# Fitting a nanobody to a WYL domain-containing protein

A lone phenylalanine lay among tyrosines, leucines and charged residues on the strands of the target site. The target was a WYL domain-containing protein from Clostridiaceae, possibly just one domain of it, and the binder was a 119-residue nanobody. All structures and binding outcomes described here were computed by prediction, and none was measured.

Target sequence: MYPQDYRRPCEVISYYKEGKVYPLKFRFYSVENAAYYVYEVEKIYYVLEEHSNGLTEKTFFVRGKRKRLKERHALYLDPRHKSWWILT

Starting nanobody: QVQLVESGGGVVQPGRSLRLSCAASGFTISNYLMGWYRQAPGKQRELVAYIYGNVWGTRYADSVKGRFTISRDNSKNTMYLQMNSLKPEDTAVYYCARIPLGFSGYIYWGQGTQVTVSS

Modelled complex:
């Protein structure tokens, strides 16, 4: 973990096709607002791959829609724990 | 090999501006999450700002929002921190960093550049 943790656990509903992952919806808990923020993935702008020690780590740069708001978010998939994180 | 070299620090009066530069070599900065950290005496190193992807924009610590601007020039492989309206509490060593997006990577640090804001 880094000196400052700017990643939060995130829940993602994803679609798998031909070994590729496509996030469809995601949500995370905002401590500041005491609420879950729920988004539909409207667009995947790109996927950044990092290669370290035999692992390929992916971060999905997406536009999410929540109610009438459209926001850019980065969703990291941890291949070791098969868990998703949102960069804040 | 990855290298990050900061420059532009100095001693300035409150309310003045400084621009820090971070020249990167050994990798292409546009492909990575890049950031500025700072460490004041007796405090832990803290994230000041980061930048990723042209479409993703920038993020700032609350204490610097509206005063500091992070940017990059991909043709020079260089990241910048424009620091306006400097306050004594901005006094710190400022570090440029390449920040991994995933948990398995490492932060690569520059050597640091001192910024001192005093009257």
């Amino acid at each position: 973990m880094y000196p400052q943790d700017y990643r939060r656990p995130c829940e993602v509903i994803s679609y798998y096709k031909e070994g590729k992952v496509y996030p469809l919806k995601f949500r995370f808990y905002s401590v500041e607002n005491a609420a879950y923020y729920v988004y539909e993935v409207e667009k995947i702008y790109y996927v950044l791959e990092e290669h370290s020690n035999g692992l390929t780590e992916k971060t999905f740069f997406v536009r999410g829609k929540r109610k009438r708001l459209k926001e850019r978010h980065a969703l990291y998939l941890d291949p070791r724990h098969k868990s998703w994180w949102i960069l804040t | 090999q990855v290298q990050l070299v900061e420059s532009g620090g100095g001693v300035v009066q409150p309310g003045r501006s400084l621009r820090l530069s971070c020249a990167a070599s050994g990798f292409t900065i546009s492909n990575y999450l890049m950031g500025w950290y700072r460490q004041a005496p007796g405090k832990q190193r803290e994230l000041v700002a980061y930048i990723y992807g042209n479409v993703w924009g920038t993020r700032y610590a609350d204490s610097v929002k509206g005063r500091f601007t992070i940017s990059r020039d991909n043709s020079k492989n260089t990241m910048y921190l424009q620091m306006n309206s400097l306050k004594p509490e901005d006094t710190a060593v400022y570090y440029c960093a390449r920040i991994p997006l995933g948990f398995s990577g490492y932060i690569y640090w520059g050597q640091g550049t001192q910024v001192t804001v005093s009257s």

Residues are numbered sequentially along each chain, without an antibody numbering scheme. Each variant was built on and compared with the working design, the best one up to that point.

## N31Y and R59T

The predicted interaction with the target suffered in the N31Y, R59T variant. Binder N31 in CDR1 had made no steady contact, and binder R59 in CDR2 had only grazed target L87 and T88. The variant could not be placed reliably, and such sparse contacts did not explain the loss.

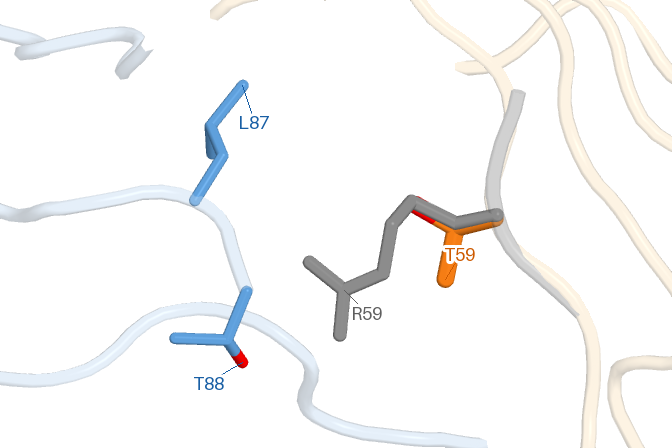
R59T is overlaid on the working design's pose near target L87 and T88, with the old side chain gray, the new one orange and target residues blue. In every panel, a dashed line is a polar contact in that particular model; the text follows the consensus of the predictions, so the two can differ.

## W56Y

With W56Y in CDR2, predicted affinity was maintained. The tryptophan had rested against target Y45, F61, V62, R72 and H73, whereas tyrosine kept only R72. The large indole ring therefore seemed dispensable, though the starting sequence remained the working design.

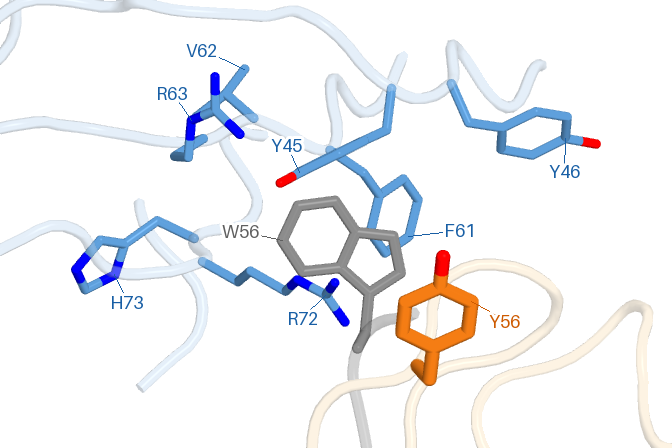
W56Y is shown with target Y45, F61, V62, R72 and H73.

## Y52F, W56F and G102S

When Y52F, W56F and G102S went into the binder, predicted affinity held, and none was carried forward. In CDR2, F52 reached target Y46 and L48 as well as F61, while F56 gave up only target V62. In CDR3, S102 hydrogen-bonded to target E57, but binder S104 lost its backbone bond to that residue. Gains and losses may have cancelled.

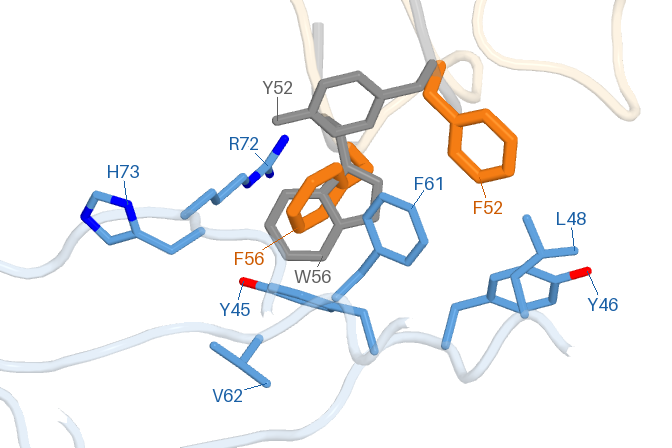
W56F and Y52F appear beside target Y45, Y46, L48, F61 and R72.

## W56F and I99L

The W56F, I99L variant was expected to bind more strongly, and it became the working design. Binder F56 covered the tryptophan's patch apart from target V62, and L99 in CDR3 lay against target Y6 as isoleucine had. The binder's framework residues Y37 and L47 also reached target D5. Leucine may have seated this target loop better, although neither mutation was tested alone.

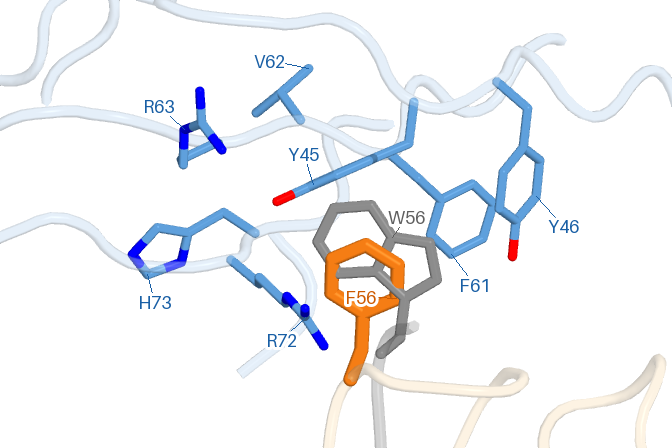
W56F is shown among target Y45, F61, V62, R72 and H73.

## L99P, L101V and G102A

The modelled interaction suffered badly with L99P, L101V and G102A, and no reliable pose emerged. This stretch of CDR3 had packed against target Y6, L48, T59 and F61, with backbone hydrogen bonds to target R7 and E50. All three replacements restrict backbone freedom, so together they may have distorted the loop.

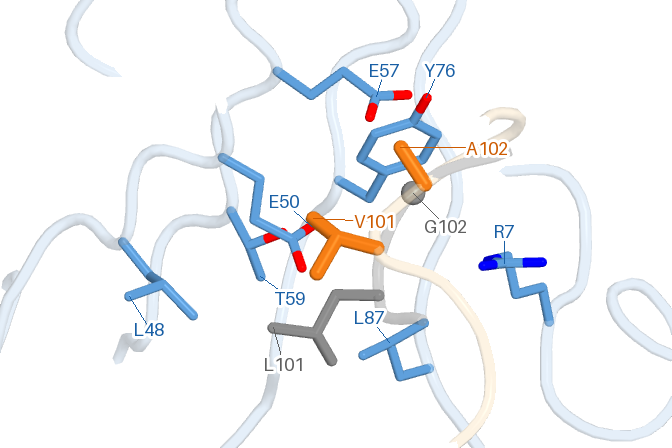
L101V and G102A are overlaid on the working design's pose near target R7, L48, E50 and T59.

## Y52F, L101I and G102Q

With Y52F, L101I and G102Q, predicted affinity worsened. Binder F52 settled against target F61, but I101 kept its packing only on target T59, losing L48 and F61. Binder Q102 lay against target E57 and Y76 without glycine's backbone bond to target E50. The CDR3 losses plausibly outweighed the new contacts.

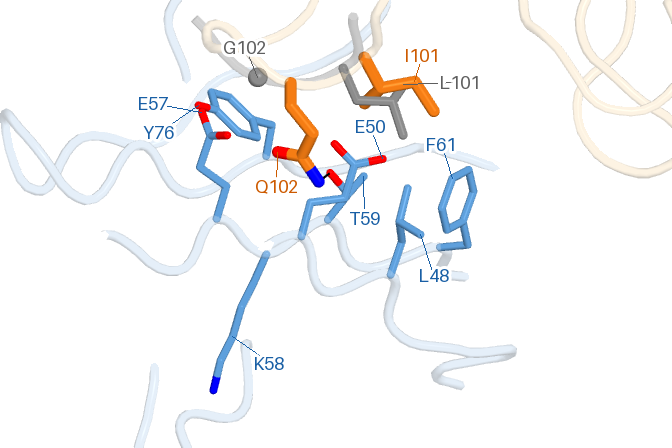
L101I and G102Q appear with target L48, E50, E57, T59, F61 and Y76.

## F56L, R59D and G102I

When F56L, R59D and G102I were introduced, predicted affinity fell steeply, leaving the binder's placement uncertain. The mutations removed a ring that had lain against target Y45 and F61, reversed the charge of an arginine bonded to the backbone of target T88, and added bulk beside target R7 and E50. Their effects could not be separated.

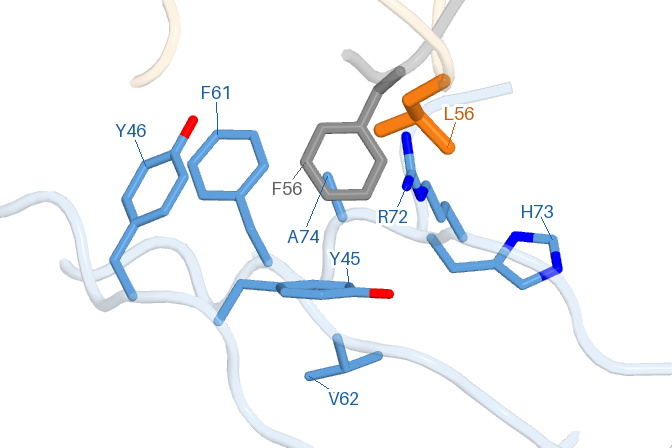
F56L is overlaid on the working design's pose beside target Y45, F61, R72 and H73.

## V55D

The V55D variant was expected to bind far more strongly, and it became the working design. Valine and aspartate at this CDR2 position both made a backbone hydrogen bond to target R72. Nearby, binder R59 gained a bond to that arginine's backbone and binder Y52 reached target A74, while framework contacts with target Y2 and D5 lapsed. A negative charge near the arginine may have been favorable, but no salt bridge appeared, and the residue's own contacts did not explain so large a gain.

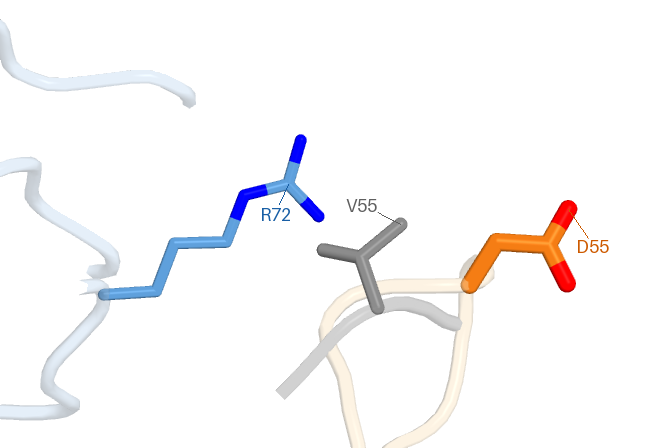
V55D is shown next to target R72.

## G102S and F103L

The predicted interaction suffered heavily in the G102S, F103L variant. Binder L103 still touched target R7, Y76 and W85, but lacked the backbone bonds that F103 had made to target E57 and Y76. Binder S102 gained a bond to target E57 and lost the backbone bond to target E50. Since this serine had been tolerated in another combination, losing the ring seemed the likelier cause.

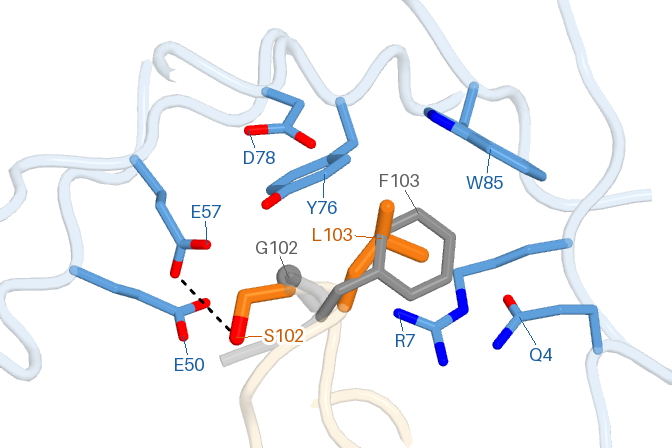
F103L and G102S appear with target R7, E50, E57, Y76 and W85.

## L101I and G102W

With L101I and G102W, computed affinity worsened sharply. Binder L101 had packed against target L48, E50, T59 and F61, whereas isoleucine merely brushed the surface. Binder W102 found target T59 and Y76, but its neighbor F103 lost its backbone bonds to target E57 and Y76. The altered shapes probably displaced CDR3 on the strands.

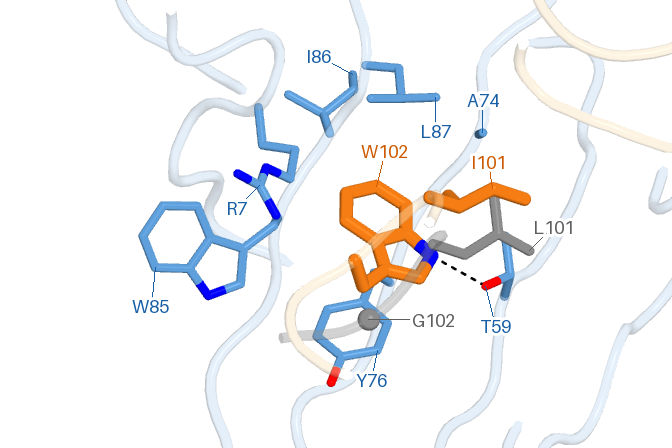
G102W and L101I are shown with target R7, T59, Y76 and L87.

## F56Y, L101H and F103R

When F56Y, L101H and F103R entered the binder, predicted affinity fell far, and no dependable complex was modelled. Tyrosine had been tolerated at binder position 56, which pointed toward the CDR3 mutations. Both replaced hydrophobic side chains with polar ones, and R103 would have brought a positive charge close to target R7.

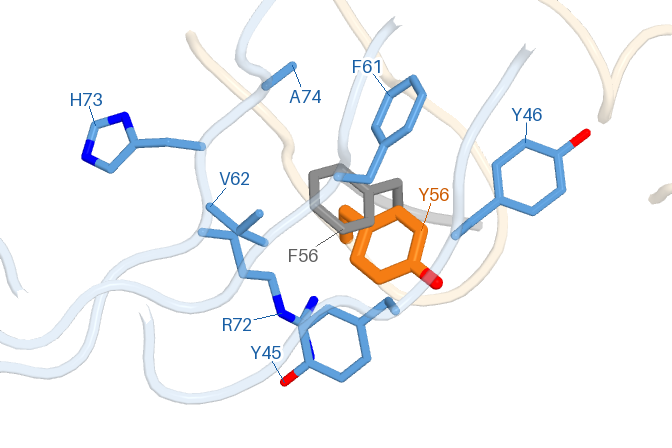
F56Y appears among target Y45, Y46, F61, R72 and H73.

## L33A, G102S and F103R

For the L33A, G102S, F103R variant, binding was expected to be much weaker than the working design's, and its pose was unresolved. Alanine shortened a CDR1 side chain that had leaned on target Y6. Arginine again replaced the ring lying against target R7, Y76 and W85, a plausible cause that was not isolated.

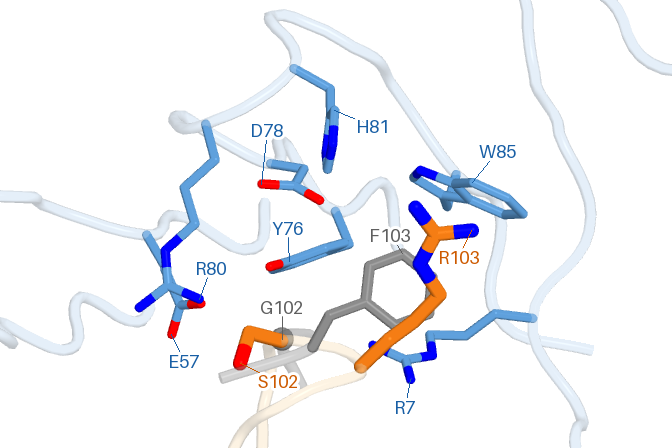
F103R and G102S are shown near target R7, E57, Y76 and W85.

## Y52F, G53P and G57D

The predicted interaction benefited from Y52F, G53P and G57D, and all three CDR2 mutations entered the working design. Binder F52 kept the tyrosine's contacts with target F61, A74 and L87. Where the glycines had made little or no contact, P53 packed against target L48 and F61 with a backbone bond to target Y46, and D57 lay against target R72. Proline may have stiffened the loop and aspartate complemented the arginine, but their shares of the gain were unknown.

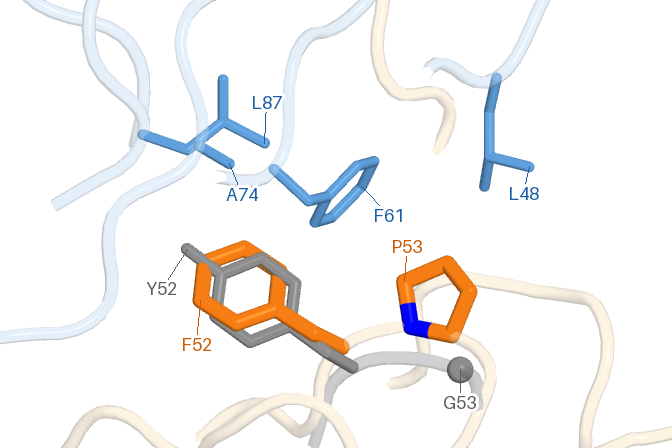
Y52F and G53P appear beside target L48, F61, A74 and L87.

## G102N

With G102N alone, predicted affinity worsened. The asparagine side chain hydrogen-bonded to target E50 and E57, yet the backbone bond to target E50 disappeared. Farther away, binder Y37 and Y50 lost their bonds to the backbone of target Q4 and L87, respectively. Making room for the side chain apparently cost more than its new bonds returned.

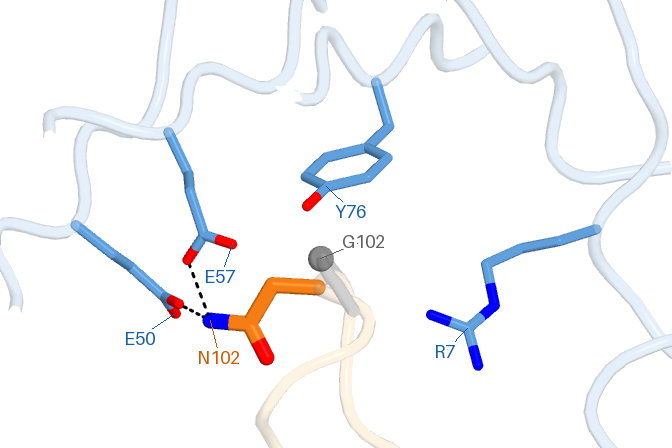
G102N is shown with target R7, E50, E57 and Y76.

## D57F and F103W

When D57F and F103W were put in, predicted affinity fell steeply. Both side chains widened their reach, F57 to target H73 and A74, and W103 to target Q4 and D78. However, the negative charge beside target R72 was gone, and binder Y37, L47 and Y50 each lost contact with a former partner. The larger rings may have disturbed the overall fit.

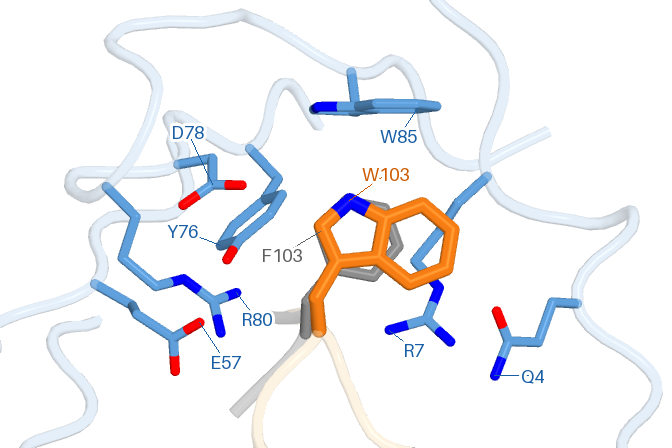
F103W appears among target Q4, R7, Y76, D78 and W85.

## L99V

For the L99V variant, binding was expected to be weaker than the working design's. Valine still touched target Y6, but binder L47 no longer did, and the bonds from binder Y37 and Y50 to target Q4 and L87 were lost. The longer leucine seemed better at positioning the target's N-terminal loop against the framework.

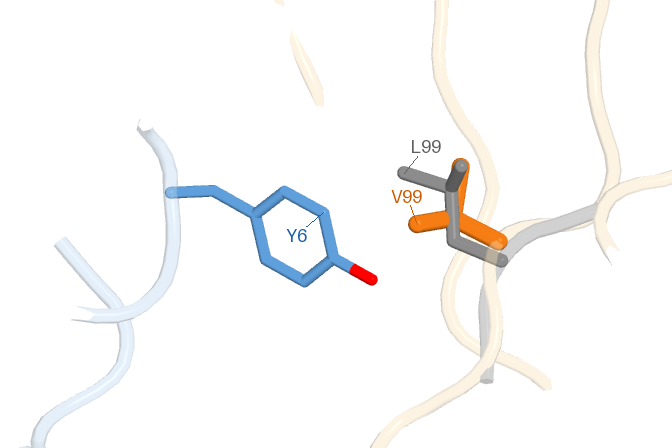
L99V is shown beside target Y6.

## Y50W, F56L and G102P

The modelled interaction suffered severely with Y50W, F56L and G102P, and no trustworthy pose remained. Binder Y50 in CDR2 had hydrogen-bonded to the backbone of target L87 and T88, and tryptophan lacks its hydroxyl. Leucine removed the ring beside target F61, while proline removed a backbone NH near target E50. Any of these could have contributed.

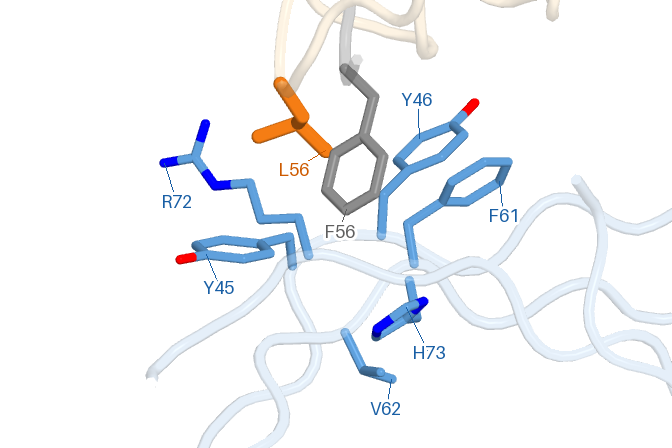
F56L appears with target Y45, Y46, F61, V62, R72 and H73.

## F52V and F56W

With F52V and F56W, predicted affinity was maintained, and the working design stayed unchanged. Binder V52 kept target F61 but lost A74 and L87, while W56 reproduced the phenylalanine's contacts. New framework contacts with target Y2 and Q4 may have compensated for the smaller valine.

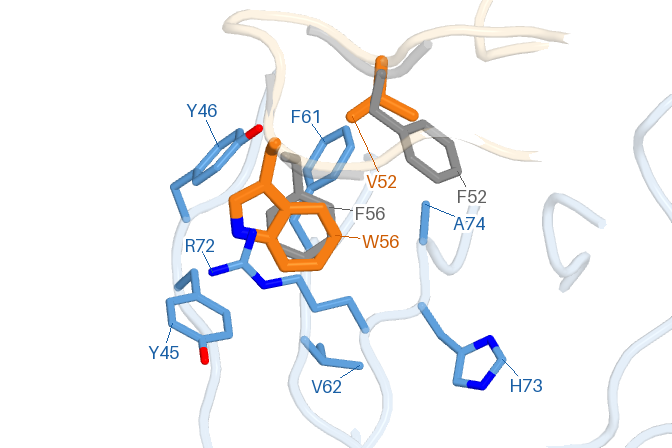
F56W and F52V are shown with target Y45, F61, R72, H73 and A74.

## F56M, R59Y and L101Y

When F56M, R59Y and L101Y were combined, predicted affinity dropped sharply, and the binder could not be placed with confidence. Methionine replaced a broadly packed ring, and Y59 replaced an arginine bonded to target H73 and the backbone of target R72. Binder Y101 may also have been too large for leucine's place against target L48, T59 and F61.

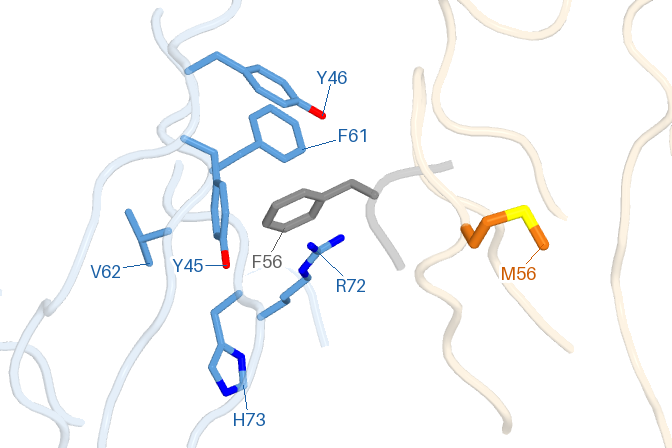
F56M is overlaid on the working design's pose near target Y45, F61, R72 and H73.

## The final design

The best design overall was the Y52F, G53P, G57D variant, which also carried W56F, I99L and V55D. It was predicted to bind far better than the starting nanobody, and its interface was modelled with confidence.

Final sequence: QVQLVESGGGVVQPGRSLRLSCAASGFTISNYLMGWYRQAPGKQRELVAYIFPNDFDTRYADSVKGRFTISRDNSKNTMYLQMNSLKPEDTAVYYCARLPLGFSGYIYWGQGTQVTVSS

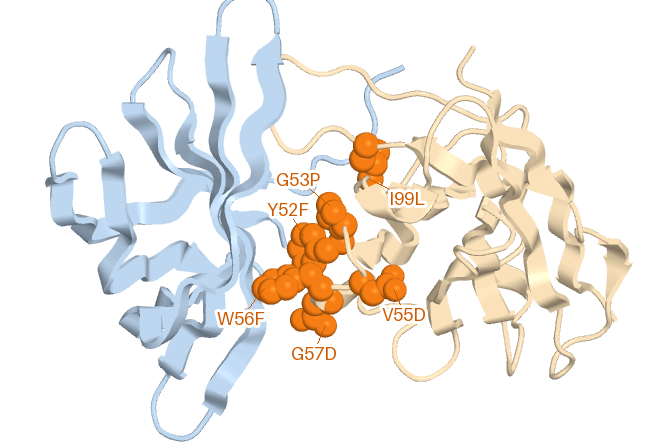
The whole complex is shown with the target pale blue, the binder pale orange and the side chains that differ from the start as orange spheres.

## What this target wants from a binder

In CDR3, the predictions favored a close fit that preserved backbone hydrogen bonds: leucine at 99 against target Y6, leucine at 101 against target L48, T59 and F61, glycine at 102 beside target R7 and E50, and phenylalanine at 103 against target R7, Y76 and W85.

In CDR2, they favored an aromatic ring at 56, with some latitude in its identity, and a hydrophobic residue at 52 and proline at 53 around target F61. Near target R72 they favored aspartate, clearly at 55 and possibly at 57. Binder Y50 and R59 supplied further hydrogen bonds to the target's backbone.

The predictions argued against shortening binder position 99 to valine and against adding a side chain at 102, where only serine was tolerated, and only once. Every variant that changed binder L101 or F103, or made position 56 nonaromatic, also fared worse, although each carried other mutations. Extra local contacts were generally a poor trade when they cost CDR3 its backbone bonds to the target.